The target is a HIT family protein from Nocardia.

Target sequence: MVLADELVVVTHRPAQGDWVRPGYLFVEPRRHAATLDRLDDTETIAFARTVRSSISALRQVLEPAHVFTFVAGLSIAGVHLHQHVLTRPVGTARDVAWHNADSPDAPQIHASELDGLCTELAAAMSD

Starting minibinder sequence: GSSHLPKKYFSSEEARFEYINEKFLKYEDQGYYSISILVLLVSEDDGDDDYDRYLLSITGTDKNGNDVDLYEIIALVRR

All structures here were computed, and each outcome is a predicted change in binding rather than a measurement.

The first trial, L41K, was predicted to be neutral. On the binder's second strand, Leu41 had rested against the target's Thr35 and Leu74, and lysine reached the same residues, probably through the hydrocarbon part of its side chain. The binder's neighbouring Leu40 lost contact with target Leu36. The starting sequence remained the working design.

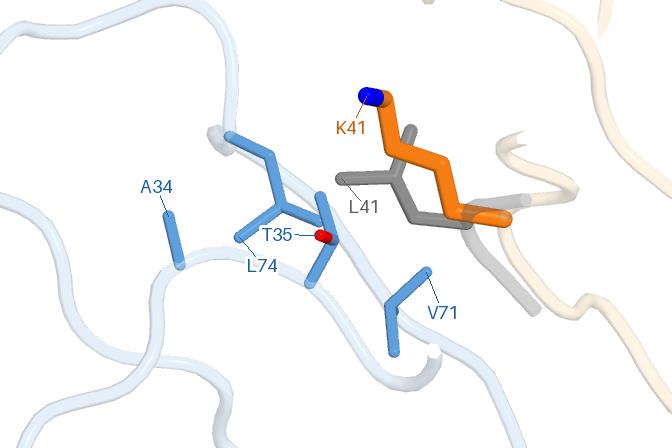
L41K near target Thr35, Val71 and Leu74, with the old side chain in gray, the new one in orange and target residues in blue. In every panel, a dashed line is a polar contact in that particular model; the text follows the consensus of the predictions, so the two can differ.

V39I+V42E was predicted to be beneficial and became the working design. The binder's Val39, on the second strand, had formed backbone hydrogen bonds with target Thr69 and Val71 and leaned on Phe70. Isoleucine preserved these, extended to target Trp98 and added a backbone hydrogen bond to Gln83. In the following binder loop, Val42 had only grazed target Thr35 and Asp37, and glutamate made no lasting contact. Isoleucine's extra carbon, filling space between aromatic rings, was the likelier source of the gain, although neither mutation was tested alone.

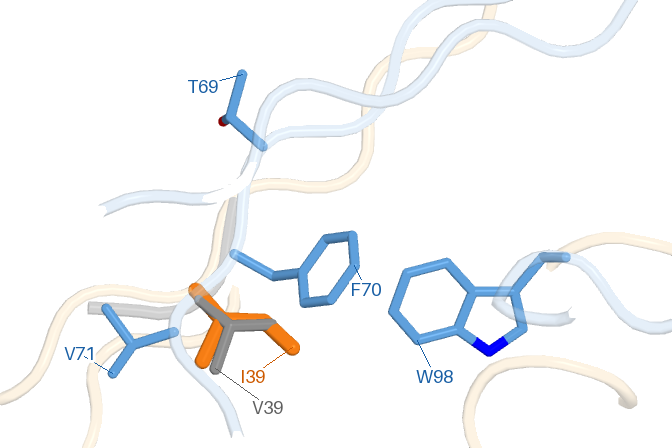
V39I with target Thr69, Phe70, Val71 and Trp98.

The prediction for F17L+L25M+E28R was strongly deleterious. All three positions lay on the binder's first helix, where Phe17 had nestled against target Ala72, Trp98 and His99, Leu25 had lain along Arg94, and Glu28 had hydrogen-bonded to His66. The variant could not be placed reliably on the target, so its contacts were unknown. Losing an aromatic ring and bringing a positive charge near target Arg94 were both plausible costs.

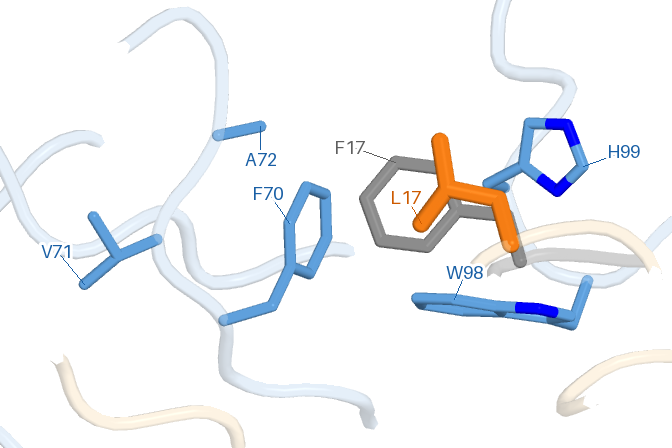
F17L with target Phe70, Ala72, Trp98 and His99.

E13S+D29E was predicted to be deleterious. The binder's Glu13, on the first helix, had lain against target Ala72 and hydrogen-bonded to the backbone of Gly73, whereas the shorter serine merely brushed Ala72 and Leu74. At the helix's other end, Glu29 kept the salt bridge that Asp29 had made to target Arg94, and the binder's Glu28 joined in. The backbone bond from binder Ile39 to target Gln83 disappeared. Since the charge pairing survived, the shortened side chain at position 13 seemed the more probable cause.

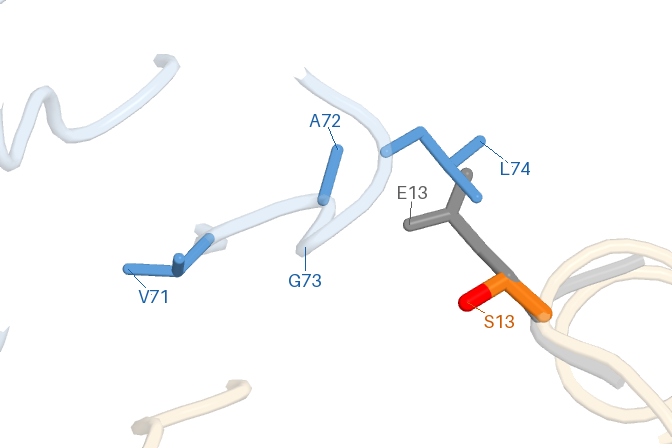
E13S beside target Val71, Ala72, Gly73 and Leu74.

With F17Y+I20E+I37Y, the predicted effect was strongly deleterious, and no dependable model of the complex emerged. The binder's Phe17 and Ile20 on the helix and Ile37 on the second strand had all touched target Trp98, with Ile37 also meeting Phe68. Adding a charge and two hydroxyl-bearing rings to this close-fitting hydrophobic cluster probably disrupted it, but the mutations' shares could not be separated.

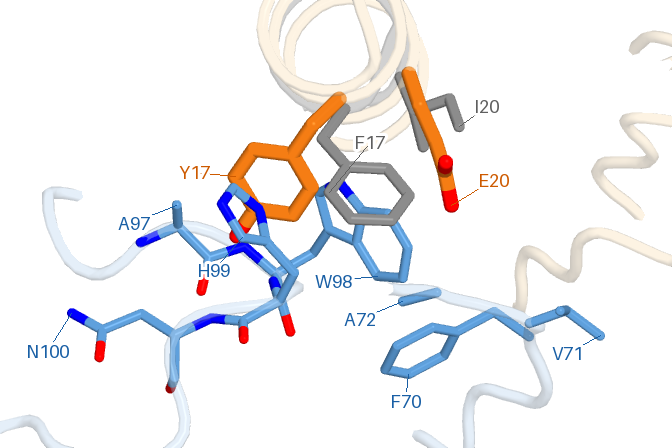
F17Y and I20E laid onto the working design's pose, near target Phe70, Ala72, Trp98 and His99.

S34P was predicted to be beneficial and was carried into the working design. Early in the binder's second strand, Ser34 had made only glancing contact with target Arg59, Ala65 and His66, and proline was similarly marginal at Ala65 and His66. The changes came nearby: the binder's Tyr33 settled against target Ala65 and His66, while its Ser36 gave up a hydrogen bond to Arg59. Proline restricts the backbone, so it may have held the strand in a shape that presented Tyr33 to the target.

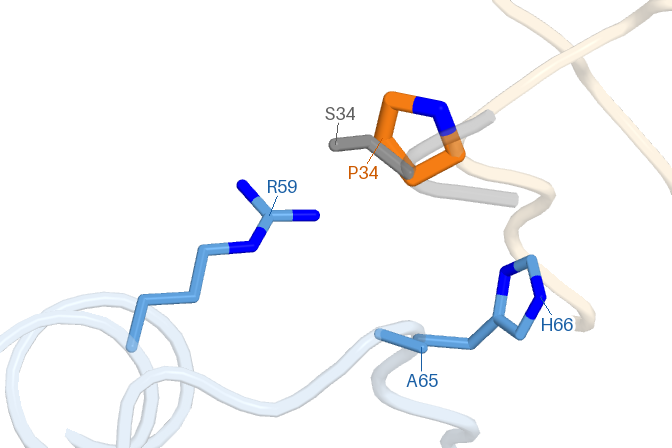
S34P near target Arg59, Ala65 and His66.

Next came F17M+Y33R+I39R, predicted to be strongly deleterious. In the working design, the binder's Phe17 and Ile39 both contacted target Phe70 and Trp98, and Tyr33 covered Ala65 and His66. The variant had no trustworthy bound position. Arginine at 39 would have put a long, charged side chain among aromatic rings, although the loss of the binder's own rings at 17 and 33 could have mattered as much.

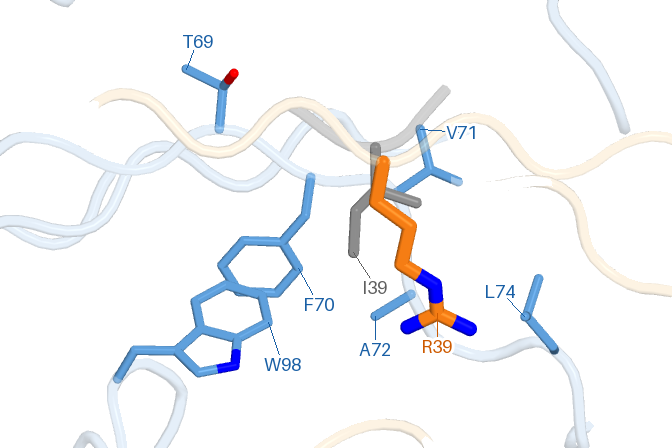
I39R with target Thr69, Phe70, Val71 and Trp98.

E13H+I39T was predicted to be highly deleterious. The binder's His13 touched target Gly73 but lacked glutamate's hydrogen bond and its contact with Ala72. Thr39 retained the backbone pairing with target Thr69 and the contact with Phe70, and hydrogen-bonded to the Val71 backbone, yet lost Trp98 and Gln83. The binder shifted, giving up a backbone bond from its Ile37 to target Thr69 and contacts from its Glu44 to Thr35 and its Tyr54 to Val71. Threonine branches like isoleucine but is smaller and more polar, so it probably filled the site less well, though either mutation could have caused the shift.

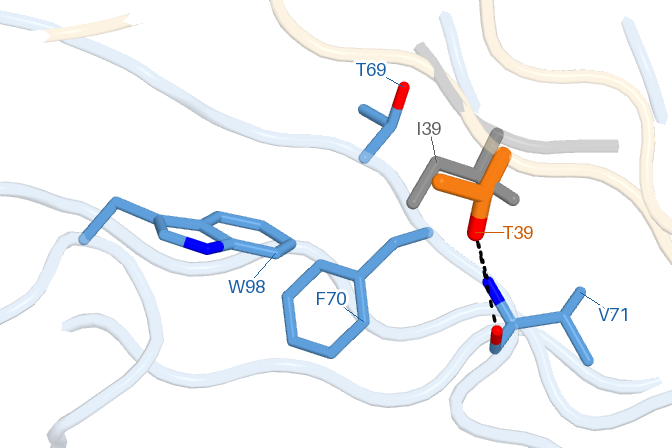
I39T with target Thr69, Phe70, Val71 and Trp98.

A strongly deleterious effect was predicted for N21L+L38K, which yielded no credible bound structure. The binder's Asn21, on the first helix, had fitted against target Ala97 and Trp98 while hydrogen-bonding to the Trp98 backbone, a bond that leucine's side chain cannot make. The binder's Leu38 had only skimmed target Thr69 and Gln83. The missing hydrogen bond was the more obvious loss, but a charge on the strand may also have hurt.

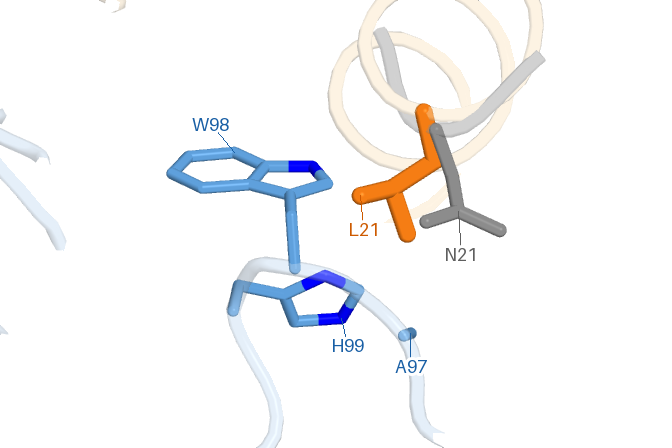
N21L laid onto the working design's pose, beside target Ala97, Trp98 and His99.

F24Y+E42I+E44D was predicted to be deleterious. On the binder's helix, Tyr24 kept phenylalanine's contacts with target His66, Phe68, Arg88 and Trp98 and added hydrogen bonds to His66 and Arg88. In the binder's loop, Ile42 stayed peripheral, as glutamate had been, and Asp44 lost the hold Glu44 had on target Thr35. The binder also lost contacts from Ile35 to target His66 and from Tyr54 to Val71, along with Ile37's backbone bond to Thr69. The new hydrogen bonds apparently did not make up for a looser fit elsewhere.

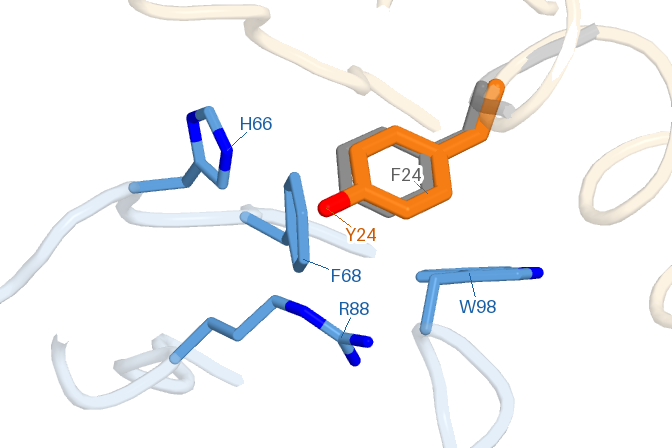
F24Y among target His66, Phe68, Arg88 and Trp98.

On its own, F17Y was predicted to be deleterious. The binder's Tyr17 maintained the backbone hydrogen bond to target Trp98 and still touched Trp98 and His99, but it no longer met Phe70 or Ala72. The binder's Tyr54 also left target Val71. The only chemical difference was a hydroxyl, which suggested that this nonpolar pocket had little room for a polar tip on the ring.

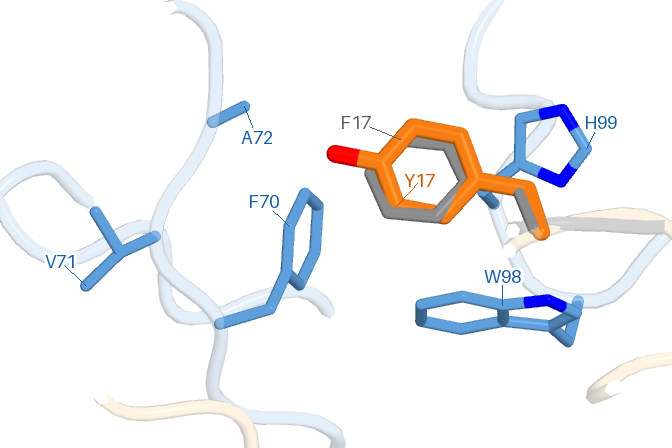
F17Y with target Phe70, Ala72, Trp98 and His99.

F17V, at the same binder position, was predicted to be strongly deleterious. Valine kept the backbone bond to target Trp98, but its side chain reached only His99, having lost Phe70, Ala72 and Trp98. Again the binder's Tyr54 parted from target Val71. Hydrophobic character alone was evidently insufficient, and a side chain this short probably left the pocket largely empty.

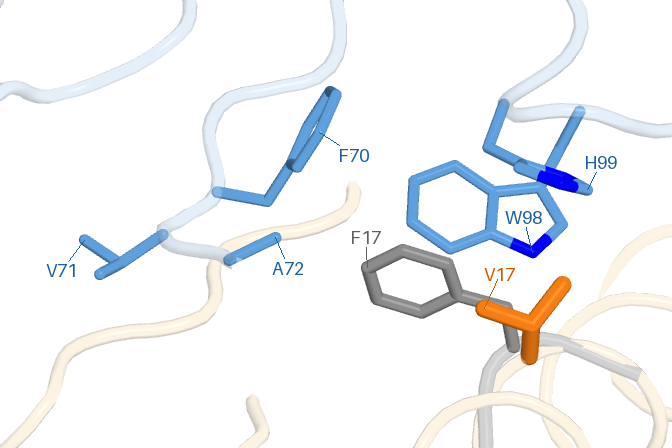
The F17V mutation near target Phe70, Ala72, Trp98 and His99.

For P34I+L40F, the predicted result was strongly deleterious, with the binder's placement left uncertain. Both mutations were on its second strand, where Pro34 had lightly touched target Ala65 and His66 and Leu40 had rested on Leu36. Isoleucine removed the backbone constraint that proline had supplied, and phenylalanine added bulk, but this trial could not distinguish their effects.

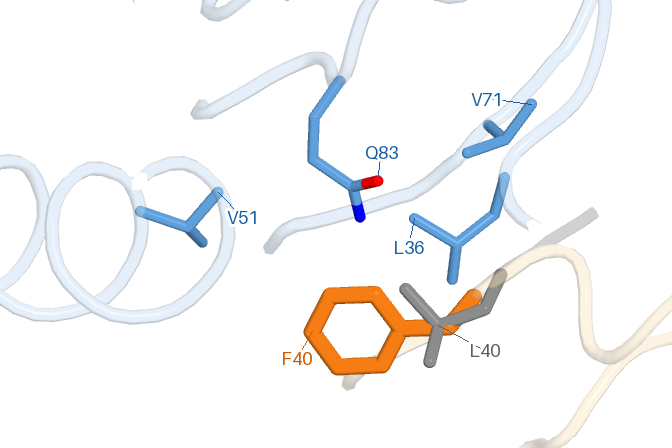
L40F with target Leu36, Val51, Val71 and Gln83.

The single mutation I20K was predicted to be severely deleterious, and the complex could not be modelled with any certainty. The binder's Ile20 had sat against target Trp98. Lysine can pair favorably with an exposed aromatic ring, but here its charge would probably have been buried in the hydrophobic cluster between the binder's helix and strand. It might also have unsettled the binder's own fold.

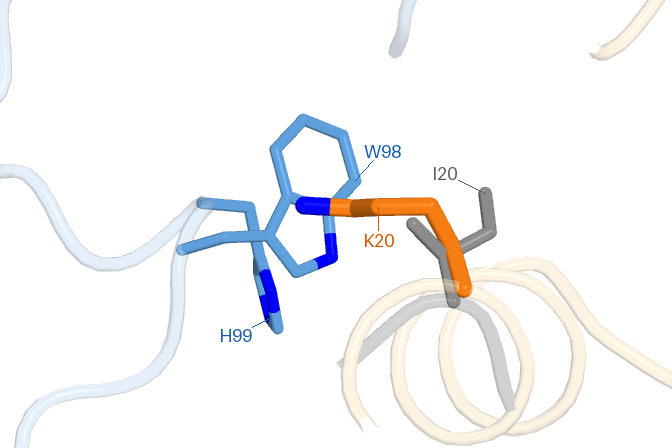
I20K laid onto the working design's pose, next to target Trp98 and His99.

R16P+L40M+E44I was also predicted to be strongly deleterious and gave no reliable bound arrangement. The binder's Arg16 had been at the fringe of target Val71, while its Leu40 had touched Leu36 and its Glu44 had touched Thr35. Those modest contacts offered little explanation. Proline inside a helix breaks the backbone's hydrogen bonding, so Pro16 may have distorted the turn carrying the binder's Phe17.

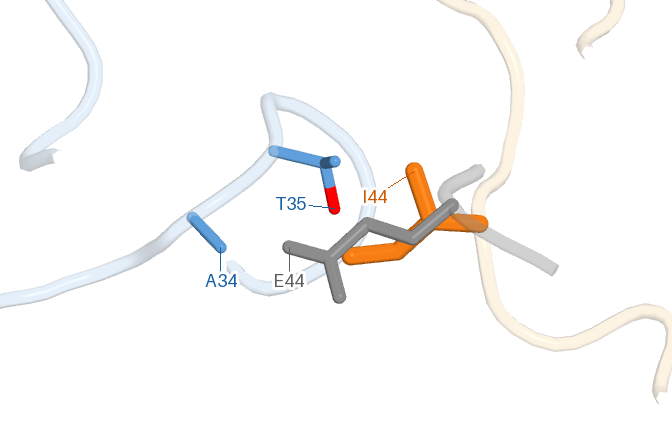
E44I beside target Ala34 and Thr35.

I20A+L38M+L40F was predicted to be beneficial and became the working design. The binder's Ala20 still touched target Trp98 despite its smaller size. On the strand, Met38 sat against target Thr69, which leucine had only grazed, and Phe40 exchanged leucine's contact with Leu36 for Thr69 and Gln83. The binder's Arg16 gained a hydrogen bond to the target's Val71 backbone, while its Phe24 left Trp98, its Glu28 lost the bond to His66, and its Ile37 lost a backbone bond to Thr69. Fuller coverage of Thr69 may have outweighed these losses, though no mutation could be credited alone. Because L40F was accommodated here, P34I became the likelier culprit in their earlier pairing.

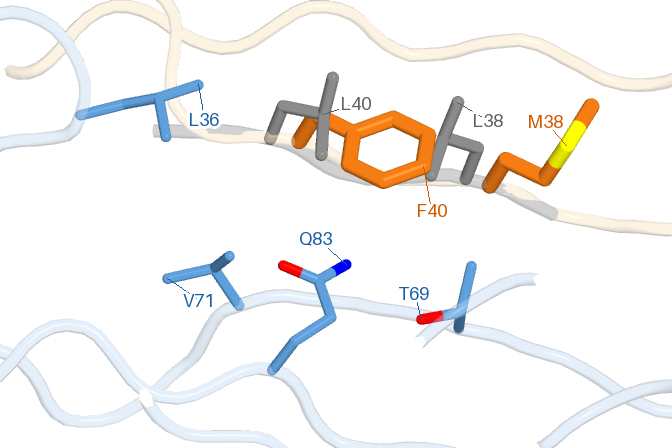
L40F and L38M with target Leu36, Thr69, Val71 and Gln83.

E13K+E18R+Y54E was predicted to be highly deleterious, leaving no convincing pose to inspect. Lysine reversed the charge of the binder's Glu13 and could not accept a hydrogen bond from the backbone of target Gly73. The binder's Glu18, also reversed, had scarcely met target His99. On the binder's third strand, glutamate replaced the Tyr54 ring that had covered target Val71. Any of these could have contributed.

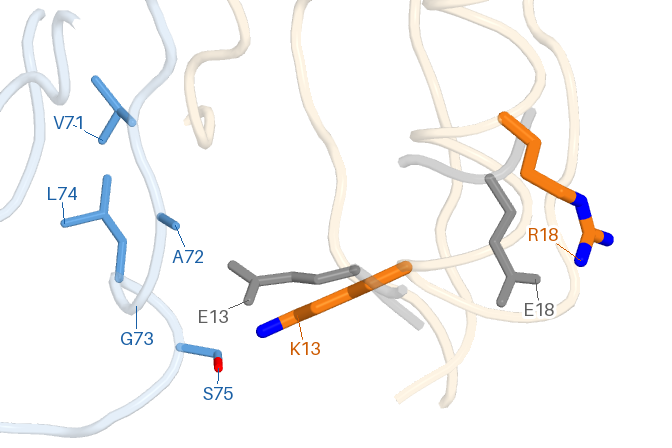
E13K and E18R near target Val71, Ala72, Gly73 and Leu74.

The prediction for N21S was strongly deleterious, and the binder found no well-defined position on the target. Serine can form hydrogen bonds, but it was probably too short to reproduce the binder's Asn21 link to the target's Trp98 backbone or its fit against Ala97. Together with the earlier variant containing leucine, this suggested that the position needed both asparagine's reach and its polar amide.

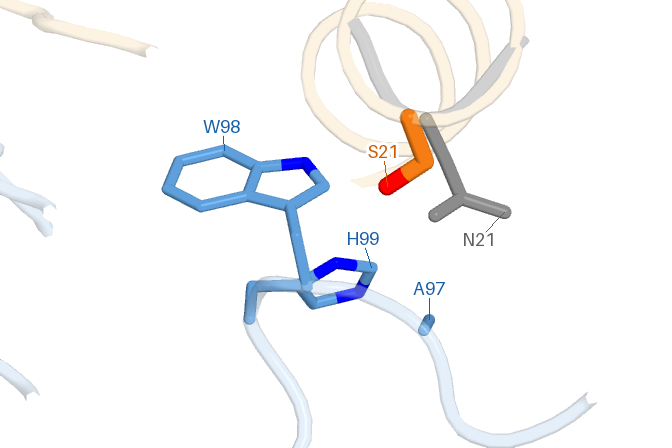
N21S laid onto the working design's pose, beside target Ala97, Trp98 and His99.

F17W was predicted to be strongly deleterious, with no dependable complex to examine. The binder's Phe17 had occupied the space bounded by target Phe70, Ala72, Trp98 and His99, and tryptophan's double ring was probably too large for it. Smaller, larger and more polar replacements had each fared worse alone, which pointed to a close match between the pocket and phenylalanine.

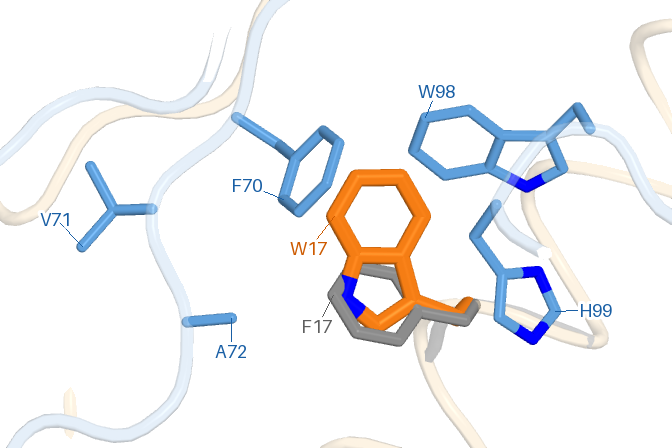
F17W with target Phe70, Ala72, Trp98 and His99.

The best design overall combined I20A+S34P+L38M+V39I+L40F+V42E. It was predicted to bind far better than the starting design, and its interface was modelled with confidence.

Final sequence: GSSHLPKKYFSSEEARFEYANEKFLKYEDQGYYPISIMIFLESEDDGDDDYDRYLLSITGTDKNGNDVDLYEIIALVRR

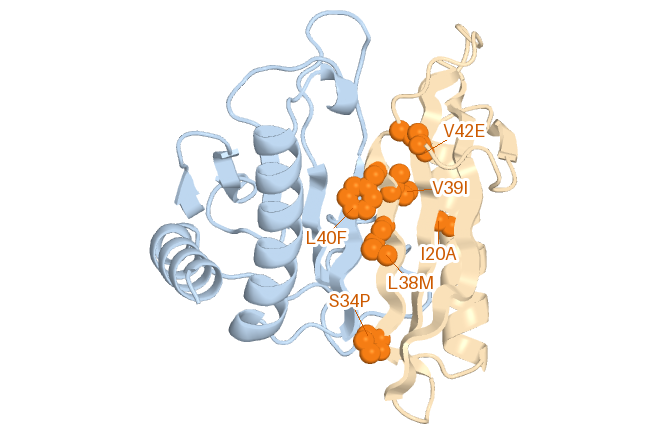
The final complex, with the target in pale blue, the binder in pale orange and side chains that differ from the start as orange spheres.

The predictions favored a binder that paired a strand with the target's backbone at His66, Thr69 and Val71, and closed a helix around Trp98. On that helix, the clearest preferences were phenylalanine at 17 and asparagine at 21. Position 20 accommodated nonpolar isoleucine or alanine. The best design also kept Glu13 bonded to target Gly73, Phe24 against His66, Phe68 and Arg88, and Asp29 paired with Arg94, although these positions were only varied in combination.

On the binder's strand, the predictions favored proline at 34, with Tyr33 against target Ala65 and His66, and hydrophobic side chains from 37 to 40. Ile37 and Ile39 faced the target's aromatic cluster of Phe68, Phe70 and Trp98, while Met38 and Phe40 covered Thr69. Binder positions 41 and 42 appeared more forgiving of charge. The modelled outcomes argued against charged side chains at binder positions 20 and 39, proline within the helix, a change of size or polarity at 17 or 21, and new hydrogen bonds gained at the expense of the surrounding fit.